Stepwise mutation of a nanobody against an Oenococcus oeni isochorismatase family protein

The target is an isochorismatase family protein from Oenococcus oeni, or possibly one domain of it: MSEALIVIDMQNGLEDVYQRKQLINNINKRIDQYRSKRKPLVFLQHIDENMPVFSREWSLFDDLHNQATDRYFNKYRPDSFYQTGLESFLKLNKISSIELCGAQTEYCVDTTIRAAFLSGLSNLGSKRWIFHL

The starting binder is a nanobody, numbered sequentially rather than by an antibody scheme: QVQLVESGGGLVQAGGSLRLSCAASGRTLNILAVGWFRQAPGKERDIVAAIQRNDGFTYYADSVKGRFTISRDNAKNTVYLQMNSLKPEDTAVYYCNAQVIGRGNYKKAGSWGQGTQVTVSS

A model of the two together, with the target as the first chain:
């Protein structure tokens, strides 16, 4: 378990992802584990022409276990660190390791992995990645 | 449950300013985001600006960027829309709405209120 869980793009505009229900259930298990240990939970929401702000498509999946007190960032680019305040949040909270998970678009998750300066990559079919920063 | 009440509309001349208020009550800790919307006669209701609860993220429609400012006062549970350099094209009924966490993770848009009329004369 890393110091924080980062959940990327679990939004209604991506409801056609392969095995969406199983993906949500797996991510919810990770969310619940991090919450039980009182570790930070961070949610990224992508904004584009197909997921405009405040639309149904932009909103997180209804059955995701996020809470209003969790941390939220919006992004306009695949890189979750670009102009989002995510890096500042991690630094302020002295977070040196993160777990990434989410709806896998090759654009958003791959670019975020590169921006996190990957020290380890888990591709165990769980669609999650662990990084040491 | 969250209730939102709009106020602060009125009649102003072009170039003038108004500040709209969106007062929240009830389960306000369940609010994820607040948006301001407007609807002119015969048009769709369009988003104008939005603010998220805990990262300071703000969004502005291109038509209002640089003229309107969304802000919040957590002590008063109120979100404001400061409207400067008003144009006749800004004439509309203005509404606020919230995205909230409901039962489970069911996220339901709030009910639309009566709104507040803004009329900009030339």
């Amino acid at each position: 378990m890393s110091e924080a869980l980062i959940v990327i793009d679990m939004q209604n505009g991506l409801e056609d992802v392969y095995q969406r229900k199983q993906l949500i259930n797996n991510i919810n298990k990770r969310i619940d584990q991090y919450r039980s240990k009182r570790k930070p939970l961070v949610f990224l929401q992508h904004i584009d022409e197909n997921m405009p702000v405040f639309s149904r498509e932009w909103s997180l999946f209804d059955d995701l276990h996020n809470q209003a007190t969790d941390r939220y960032f919006n992004k306009y680019r695949p890189d979750s660190f670009y102009q989002t305040g995510l890096e500042s949040f991690l630094k302020l909270n002295k977070i040196s390791s993160i777990e990434l998970c989410g709806a896998q678009t090759e654009y958003c998750v791959d670019t975020t992995i590169r921006a996190a300066f990957l020290s380890g990559l888990s591709n165990l079919g769980s669609k999650r990645w662990i990084f040491h920063l | 449950q969250v209730q939102l009440v709009e106020s602060g509309g009125g009649l102003v001349q072009a170039g003038g300013s108004l500040r709209l208020s969106c007062a929240a009550s009830g389960r306000t800790l369940n609010i994820l985001a607040v948006g301001w919307f407007r609807q002119a006669p015969g048009k769709e209701r369009d988003i104008v600006a939005a603010i998220q609860r805990n990262d300071g993220f703000t969004y502005y429609a291109d038509s209002v960027k640089g003229r309107f400012t969304i802000s919040r006062d957590n002590a008063k549970n109120t979100v404001y829309l400061q409207m400067n350099s008003l144009k006749p094209e800004d004439t509309a009924v203005y509404y606020c709405n919230a995205q909230v966490i409901g039962r489970g993770n069911y996220k339901k848009a709030g009910s639309w209120g009566q709104g507040t009329q803004v009329t900009v004369s030339s």

All structures and binding effects described here are predicted by computation, and none was measured experimentally.

Step 1 makes F57V in CDR2, and the modelled interface deteriorates sharply. The binder's Phe57 rests against target Val53 and Asn74, whereas the valine variant cannot be placed reliably on the target. Valine is probably too short to cover the surface that the ring spans. The starting design remains the running best.

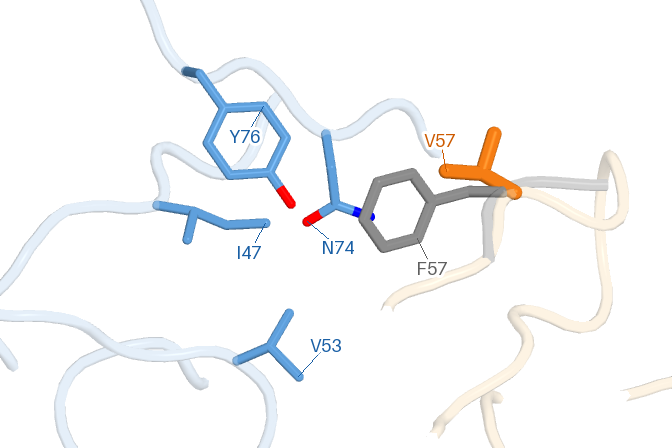
F57V laid onto the earlier pose, with the old side chain gray, the new one orange and target Ile47, Val53, Asn74 and Tyr76 blue. Each close-up shows one of several predicted models, with close polar atoms joined by dashes; the discussion ignores those that don't recur across predictions.

In step 2, G56D in CDR2 is predicted to boost binding. Neither glycine nor aspartate touches the target consistently, and binder Asn54 loses its hydrogen bond to the backbone of target Asp70, so the contacts do not explain the gain. G56D is carried forward.

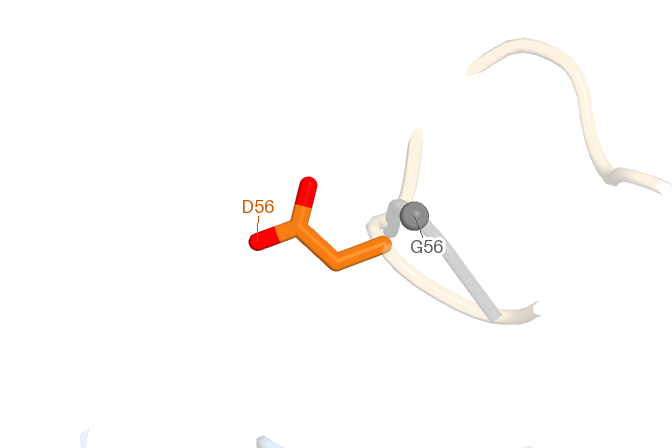
G56D, with no target residue near enough to draw.

Step 3, I101V in CDR3, leaves predicted binding about the same. Binder Ile101 lies against target Asn66 and Gln67, while valine meets Gln67 and Ala68. The smaller branched side chain seems to offer comparable packing, and the mutation is not kept.

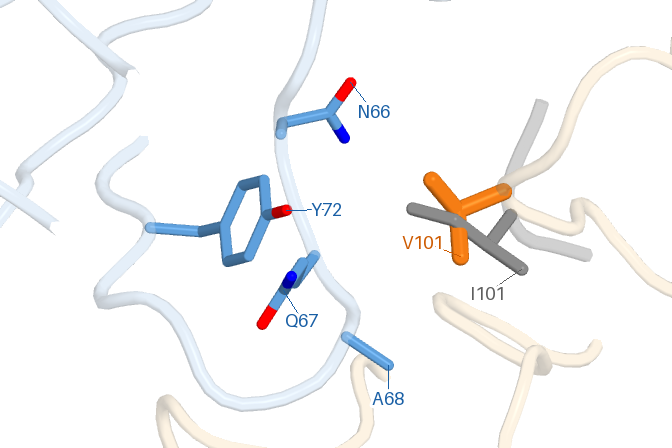
I101V beside target Asn66, Gln67, Ala68 and Tyr72.

Step 4 combines L32V in CDR1 with N54R in CDR2, giving a predicted loss. Binder Val32 keeps leucine's contacts with target Ala68 and Tyr72. Binder Asn54 hydrogen-bonds to the backbone of target Ala68 and, through its own backbone, to target Arg71. Arginine instead packs against target Thr69 and bonds to its backbone, bringing a positive charge near Arg71. Binder Asp55 gains a salt bridge to that same residue, but binder Gln52 and Gln99 lose hydrogen bonds. Charge repulsion may contribute, although neither mutation is tested alone. Both are dropped.

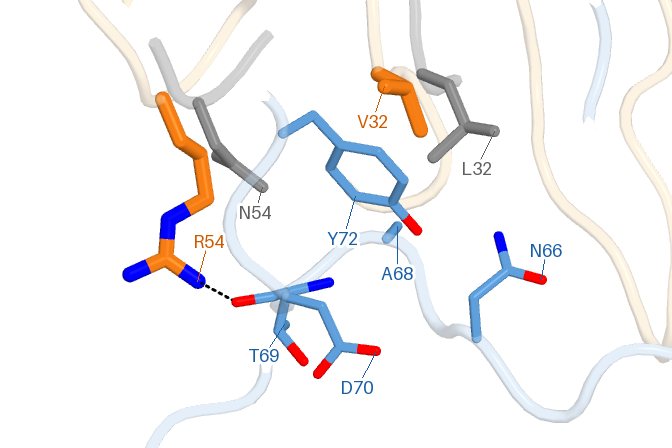
N54R and L32V with target Asn66, Ala68, Thr69, Asp70 and Tyr72.

With G102P in CDR3, step 5 makes little difference to the modelled interface. Neither residue has a lasting target contact, and the loop appears to accept the more rigid proline. The running best is unchanged.

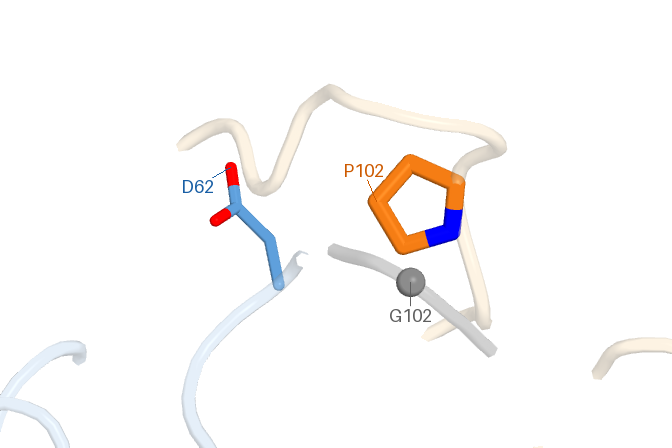
G102P near target Asp62.

Step 6 pairs Y59F in CDR2 with R103K in CDR3, and the variant is predicted to bind about equally well. Binder Phe59 meets target Val53 as tyrosine does, suggesting that the hydroxyl is dispensable. Binder Arg103 only grazes target Asp62, and lysine finds no steady partner. Binder Ala33 also loses contact with target Phe54. The pair is set aside.

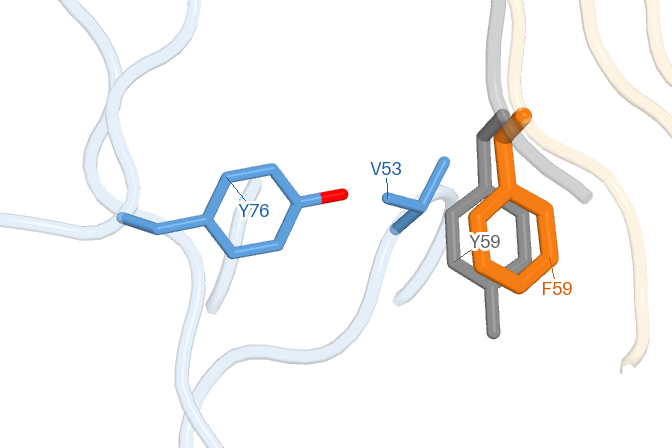
Y59F beside target Val53 and Tyr76.

Step 7 introduces G110F in CDR3, and the modelled interface improves. Where glycine makes no stable contact, the new ring lies against target Phe54, plausibly burying more of that hydrophobic side chain. The pose also shifts: binder Tyr106 reaches target His65 and Gln67, and binder Asp55 forms a salt bridge with target Arg71. In exchange, binder Leu32 leaves target Ala68, and binder Gln99 loses its hydrogen bond to target Ser59. G110F joins the running best.

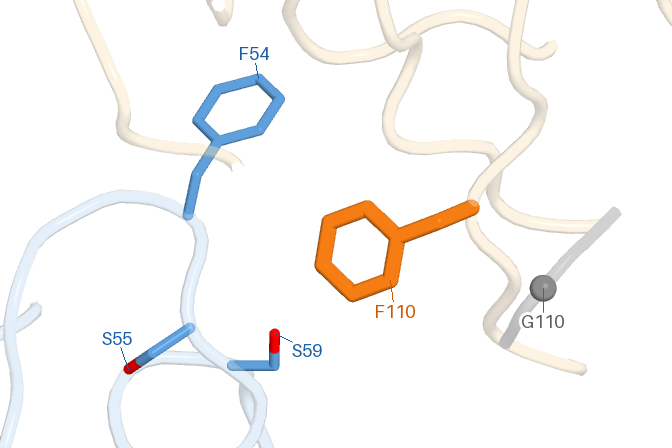
G110F with target Phe54, Ser55 and Ser59, the old binder laid onto the new pose.

Y106V in CDR3, at step 8, is predicted to diminish binding. Binder Tyr106 extends along target His65, Asn66 and Gln67, while valine merely brushes target Asp62. Binder Lys108 also loses its contact with that aspartate and its hydrogen bond to the backbone of target Leu64. Hydrogen bonds regained by binder Gln52 and Gln99 apparently cannot replace this hold on the target loop. Tyrosine stays.

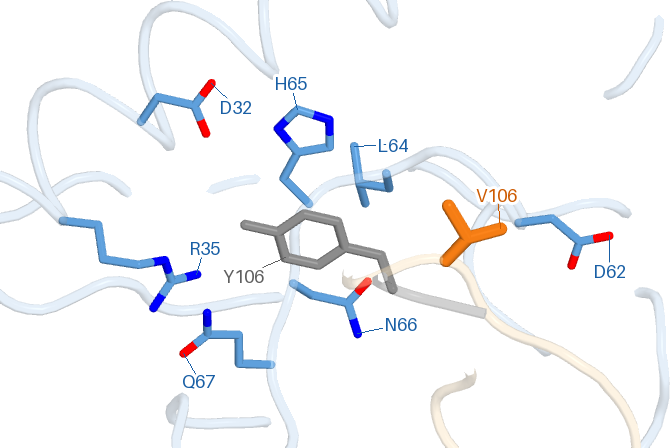
Y106V with target residues including Asp62, Leu64, His65, Asn66 and Gln67.

Step 9 brings A33M in CDR1 together with Q99Y in CDR3, for a predicted gain. Binder Met33 keeps alanine's contact with target Phe54 and also reaches Trp58. Binder Tyr99 meets both of these aromatics, as glutamine does, and adds packing against target Ser59 and a hydrogen bond to the backbone of target Leu60. Binder Asn54 and Lys108 gain hydrogen bonds, while binder Asp55 loses one. The larger side chains probably fill the space around the target's rings more completely, though their shares cannot be separated here. Both are carried forward.

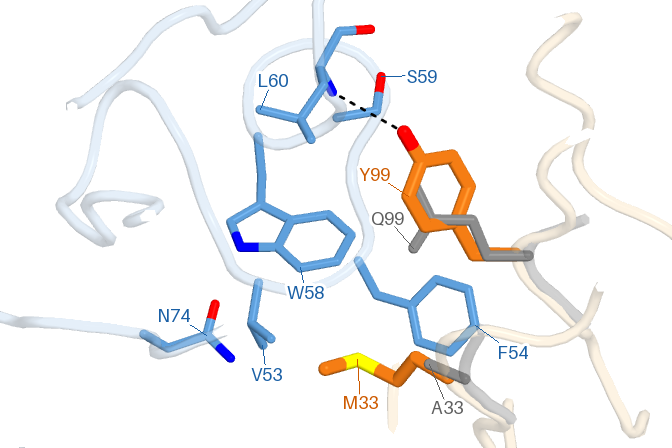
Q99Y and A33M among target Val53, Phe54, Trp58, Ser59, Leu60 and Asn74.

Step 10 applies I101V to the new running best, with no appreciable change in predicted binding. Valine retains isoleucine's contacts with target Asn66 and Gln67 but gives up Ala68, again suggesting that the extra carbon matters little. Isoleucine is retained.

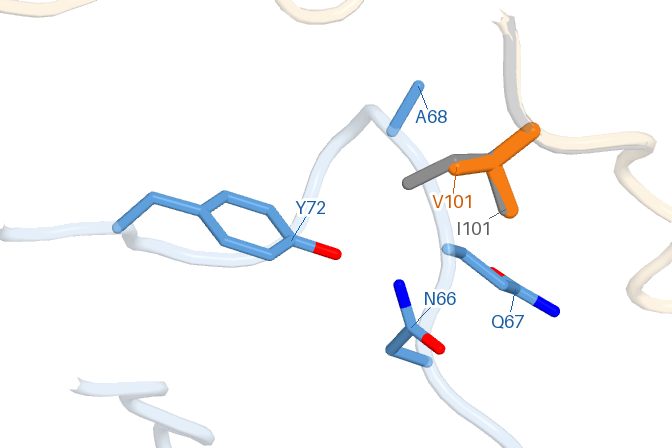
I101V with target Asn66, Gln67, Ala68 and Tyr72.

The step 11 variant, I31T in CDR1, is expected to be a much weaker binder. Binder Ile31 only skims target Ala68, and threonine has no consistent contact, so direct interactions hardly account for the loss. The pose moves, however, separating binder Leu32, Phe57 and Asn97 from target Tyr72, Val53 and Phe54, respectively, even as binder Arg53 gains hydrogen bonds to the target backbone. Isoleucine may support the shape of CDR1 in a way that the smaller, polar threonine cannot. The mutation is discarded.

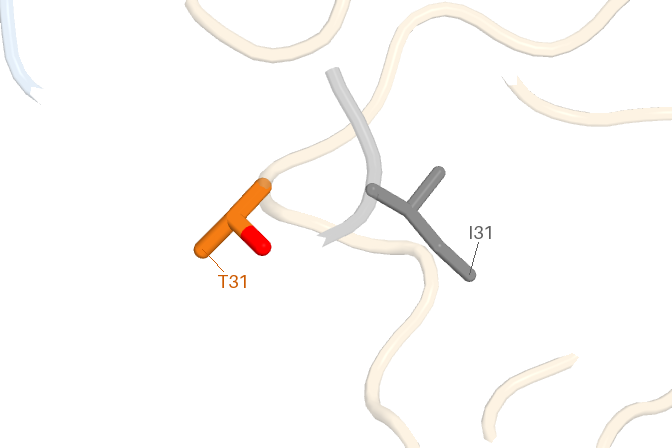
I31T, with the old binder laid onto the new pose and no target residue near enough to draw.

In step 12, a variant with Y99V and I101Y in CDR3 is predicted to bind worse. Binder Val99 still touches target Phe54 and Trp58 but loses Ser59 and the bond to the Leu60 backbone. Binder Tyr101 settles against target Tyr72, leaving the Asn66 to Ala68 stretch that isoleucine covers. Binder Arg103 also loses its backbone hydrogen bond to target Gln67, and binder Tyr106 parts from target His65. Either mutation could be responsible, and neither is kept.

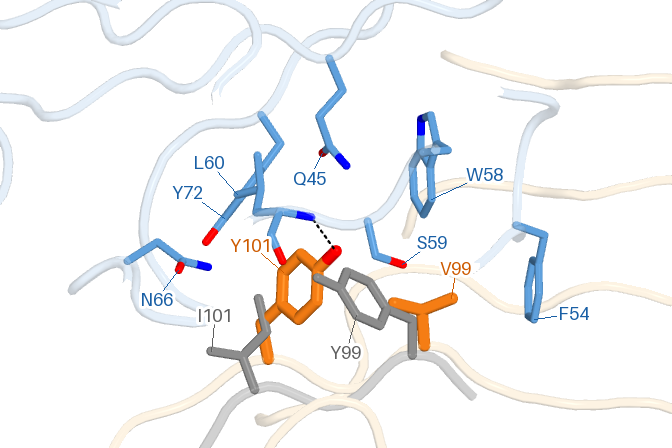
I101Y and Y99V with target residues including Phe54, Trp58, Ser59, Leu60, Asn66 and Tyr72.

Step 13 makes Y99D alone and produces a large predicted loss. Like valine, aspartate stays against target Phe54 and Trp58 without reaching Ser59 or Leu60. The pose shifts, and binder Asn97, Arg103 and Tyr106 lose contacts. Beyond removing the tyrosine's reach, the mutation probably incurs the cost of burying a charge beside aromatic rings. The running best stands.

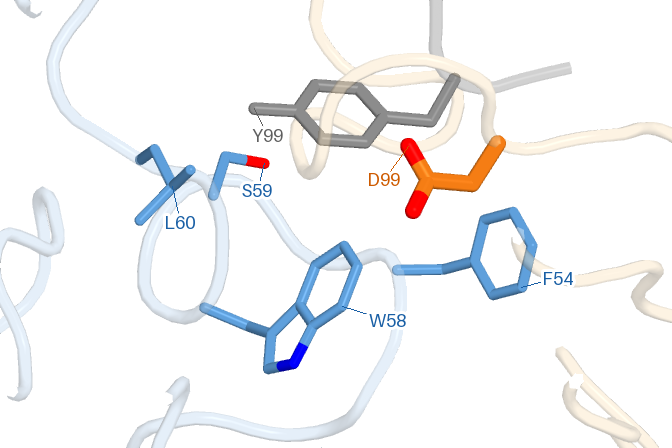
Y99D beside target Phe54, Trp58, Ser59 and Leu60.

Step 14, L29Q in CDR1 with N54L in CDR2, is predicted to be roughly neutral. Either residue at binder position 29 makes only glancing contact with target Ala68 and Thr69. Binder Leu54 forfeits asparagine's hydrogen bonds to target Ala68 and Arg71, but binder Asp55 gains packing and a hydrogen bond with target Tyr72, which may compensate. Neither mutation is adopted.

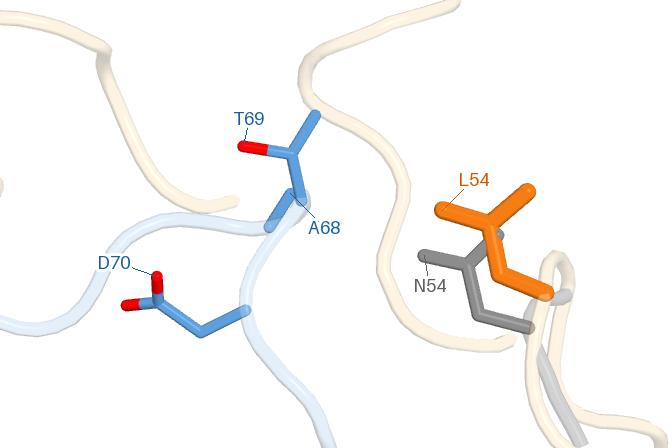
N54L near target Ala68, Thr69 and Asp70.

After Y59W in step 15, the modelled interface is about as good as before. Tryptophan lies against target Val53, as tyrosine and phenylalanine do, so any of these rings seems sufficient. The running best keeps tyrosine.

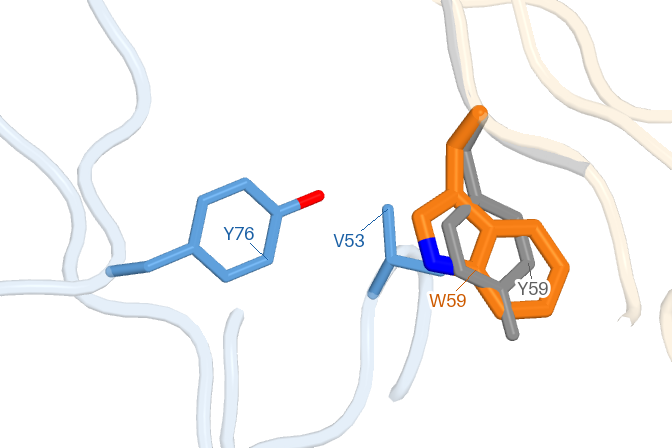
Y59W beside target Val53 and Tyr76.

Step 16, D55G in CDR2, yields no clear predicted gain or loss. Binder Asp55 packs against target Phe73, whereas glycine scarcely reaches target Arg71. New contacts from binder Gln52 to target Tyr72, and from binder Asn54 to the backbone of target Asp70, may offset the missing side chain. The mutation is not carried forward.

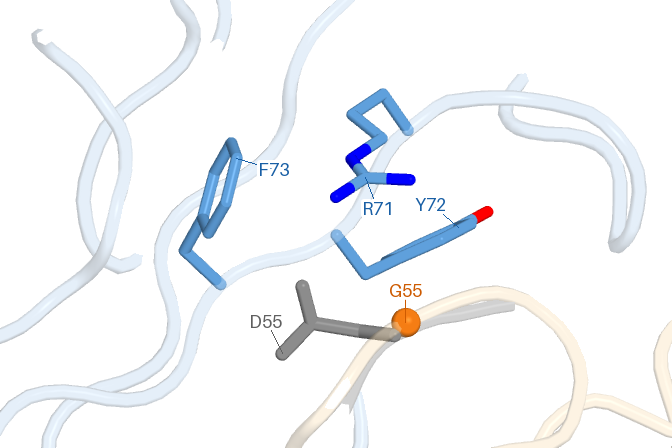
D55G with target Arg71, Tyr72 and Phe73.

The best design overall is that of step 9, carrying A33M, G56D, Q99Y and G110F. Its interface is modelled with confidence, and it is predicted to bind far better than the starting nanobody.

Its sequence is: QVQLVESGGGLVQAGGSLRLSCAASGRTLNILMVGWFRQAPGKERDIVAAIQRNDDFTYYADSVKGRFTISRDNAKNTVYLQMNSLKPEDTAVYYCNAYVIGRGNYKKAFSWGQGTQVTVSS

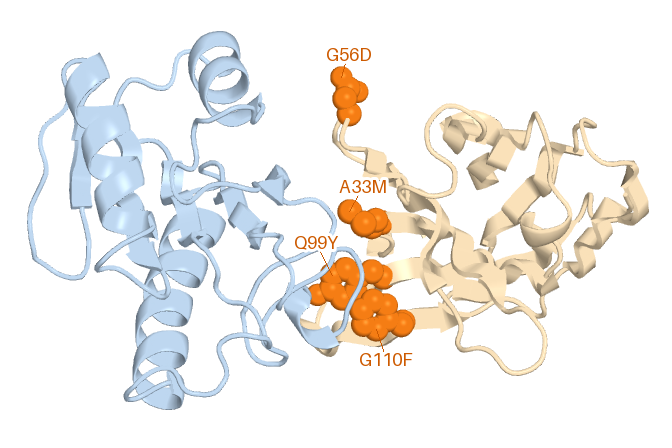
The final complex, with the target pale blue, the binder pale orange and the side chains changed by A33M, G56D, Q99Y and G110F as orange spheres.

The predictions favor a binder that surrounds target Phe54 and Trp58 with large, uncharged side chains. Binder Met33 and Tyr99 touch both rings, with the tyrosine also bonding to the target backbone, while binder Phe37, Ile47, Ala50, Asn97 and Phe110 gather around target Phe54. Next to this patch, target Val53 is suited by aromatics: phenylalanine at binder position 57 and any of the rings tried at 59. The target loop from Phe61 to Ala68 is held by the binder's Tyr106 ring, a branched aliphatic residue at 101, and hydrogen bonds from Lys108 and the Arg103 backbone. Binder Ile31 and Asp56 are also favored despite little or no direct contact. The predictions argue against shrinking binder residue 57 or 106 to valine, placing aspartate at 99 or threonine at 31, and making the combinations L32V with N54R or Y99V with I101Y.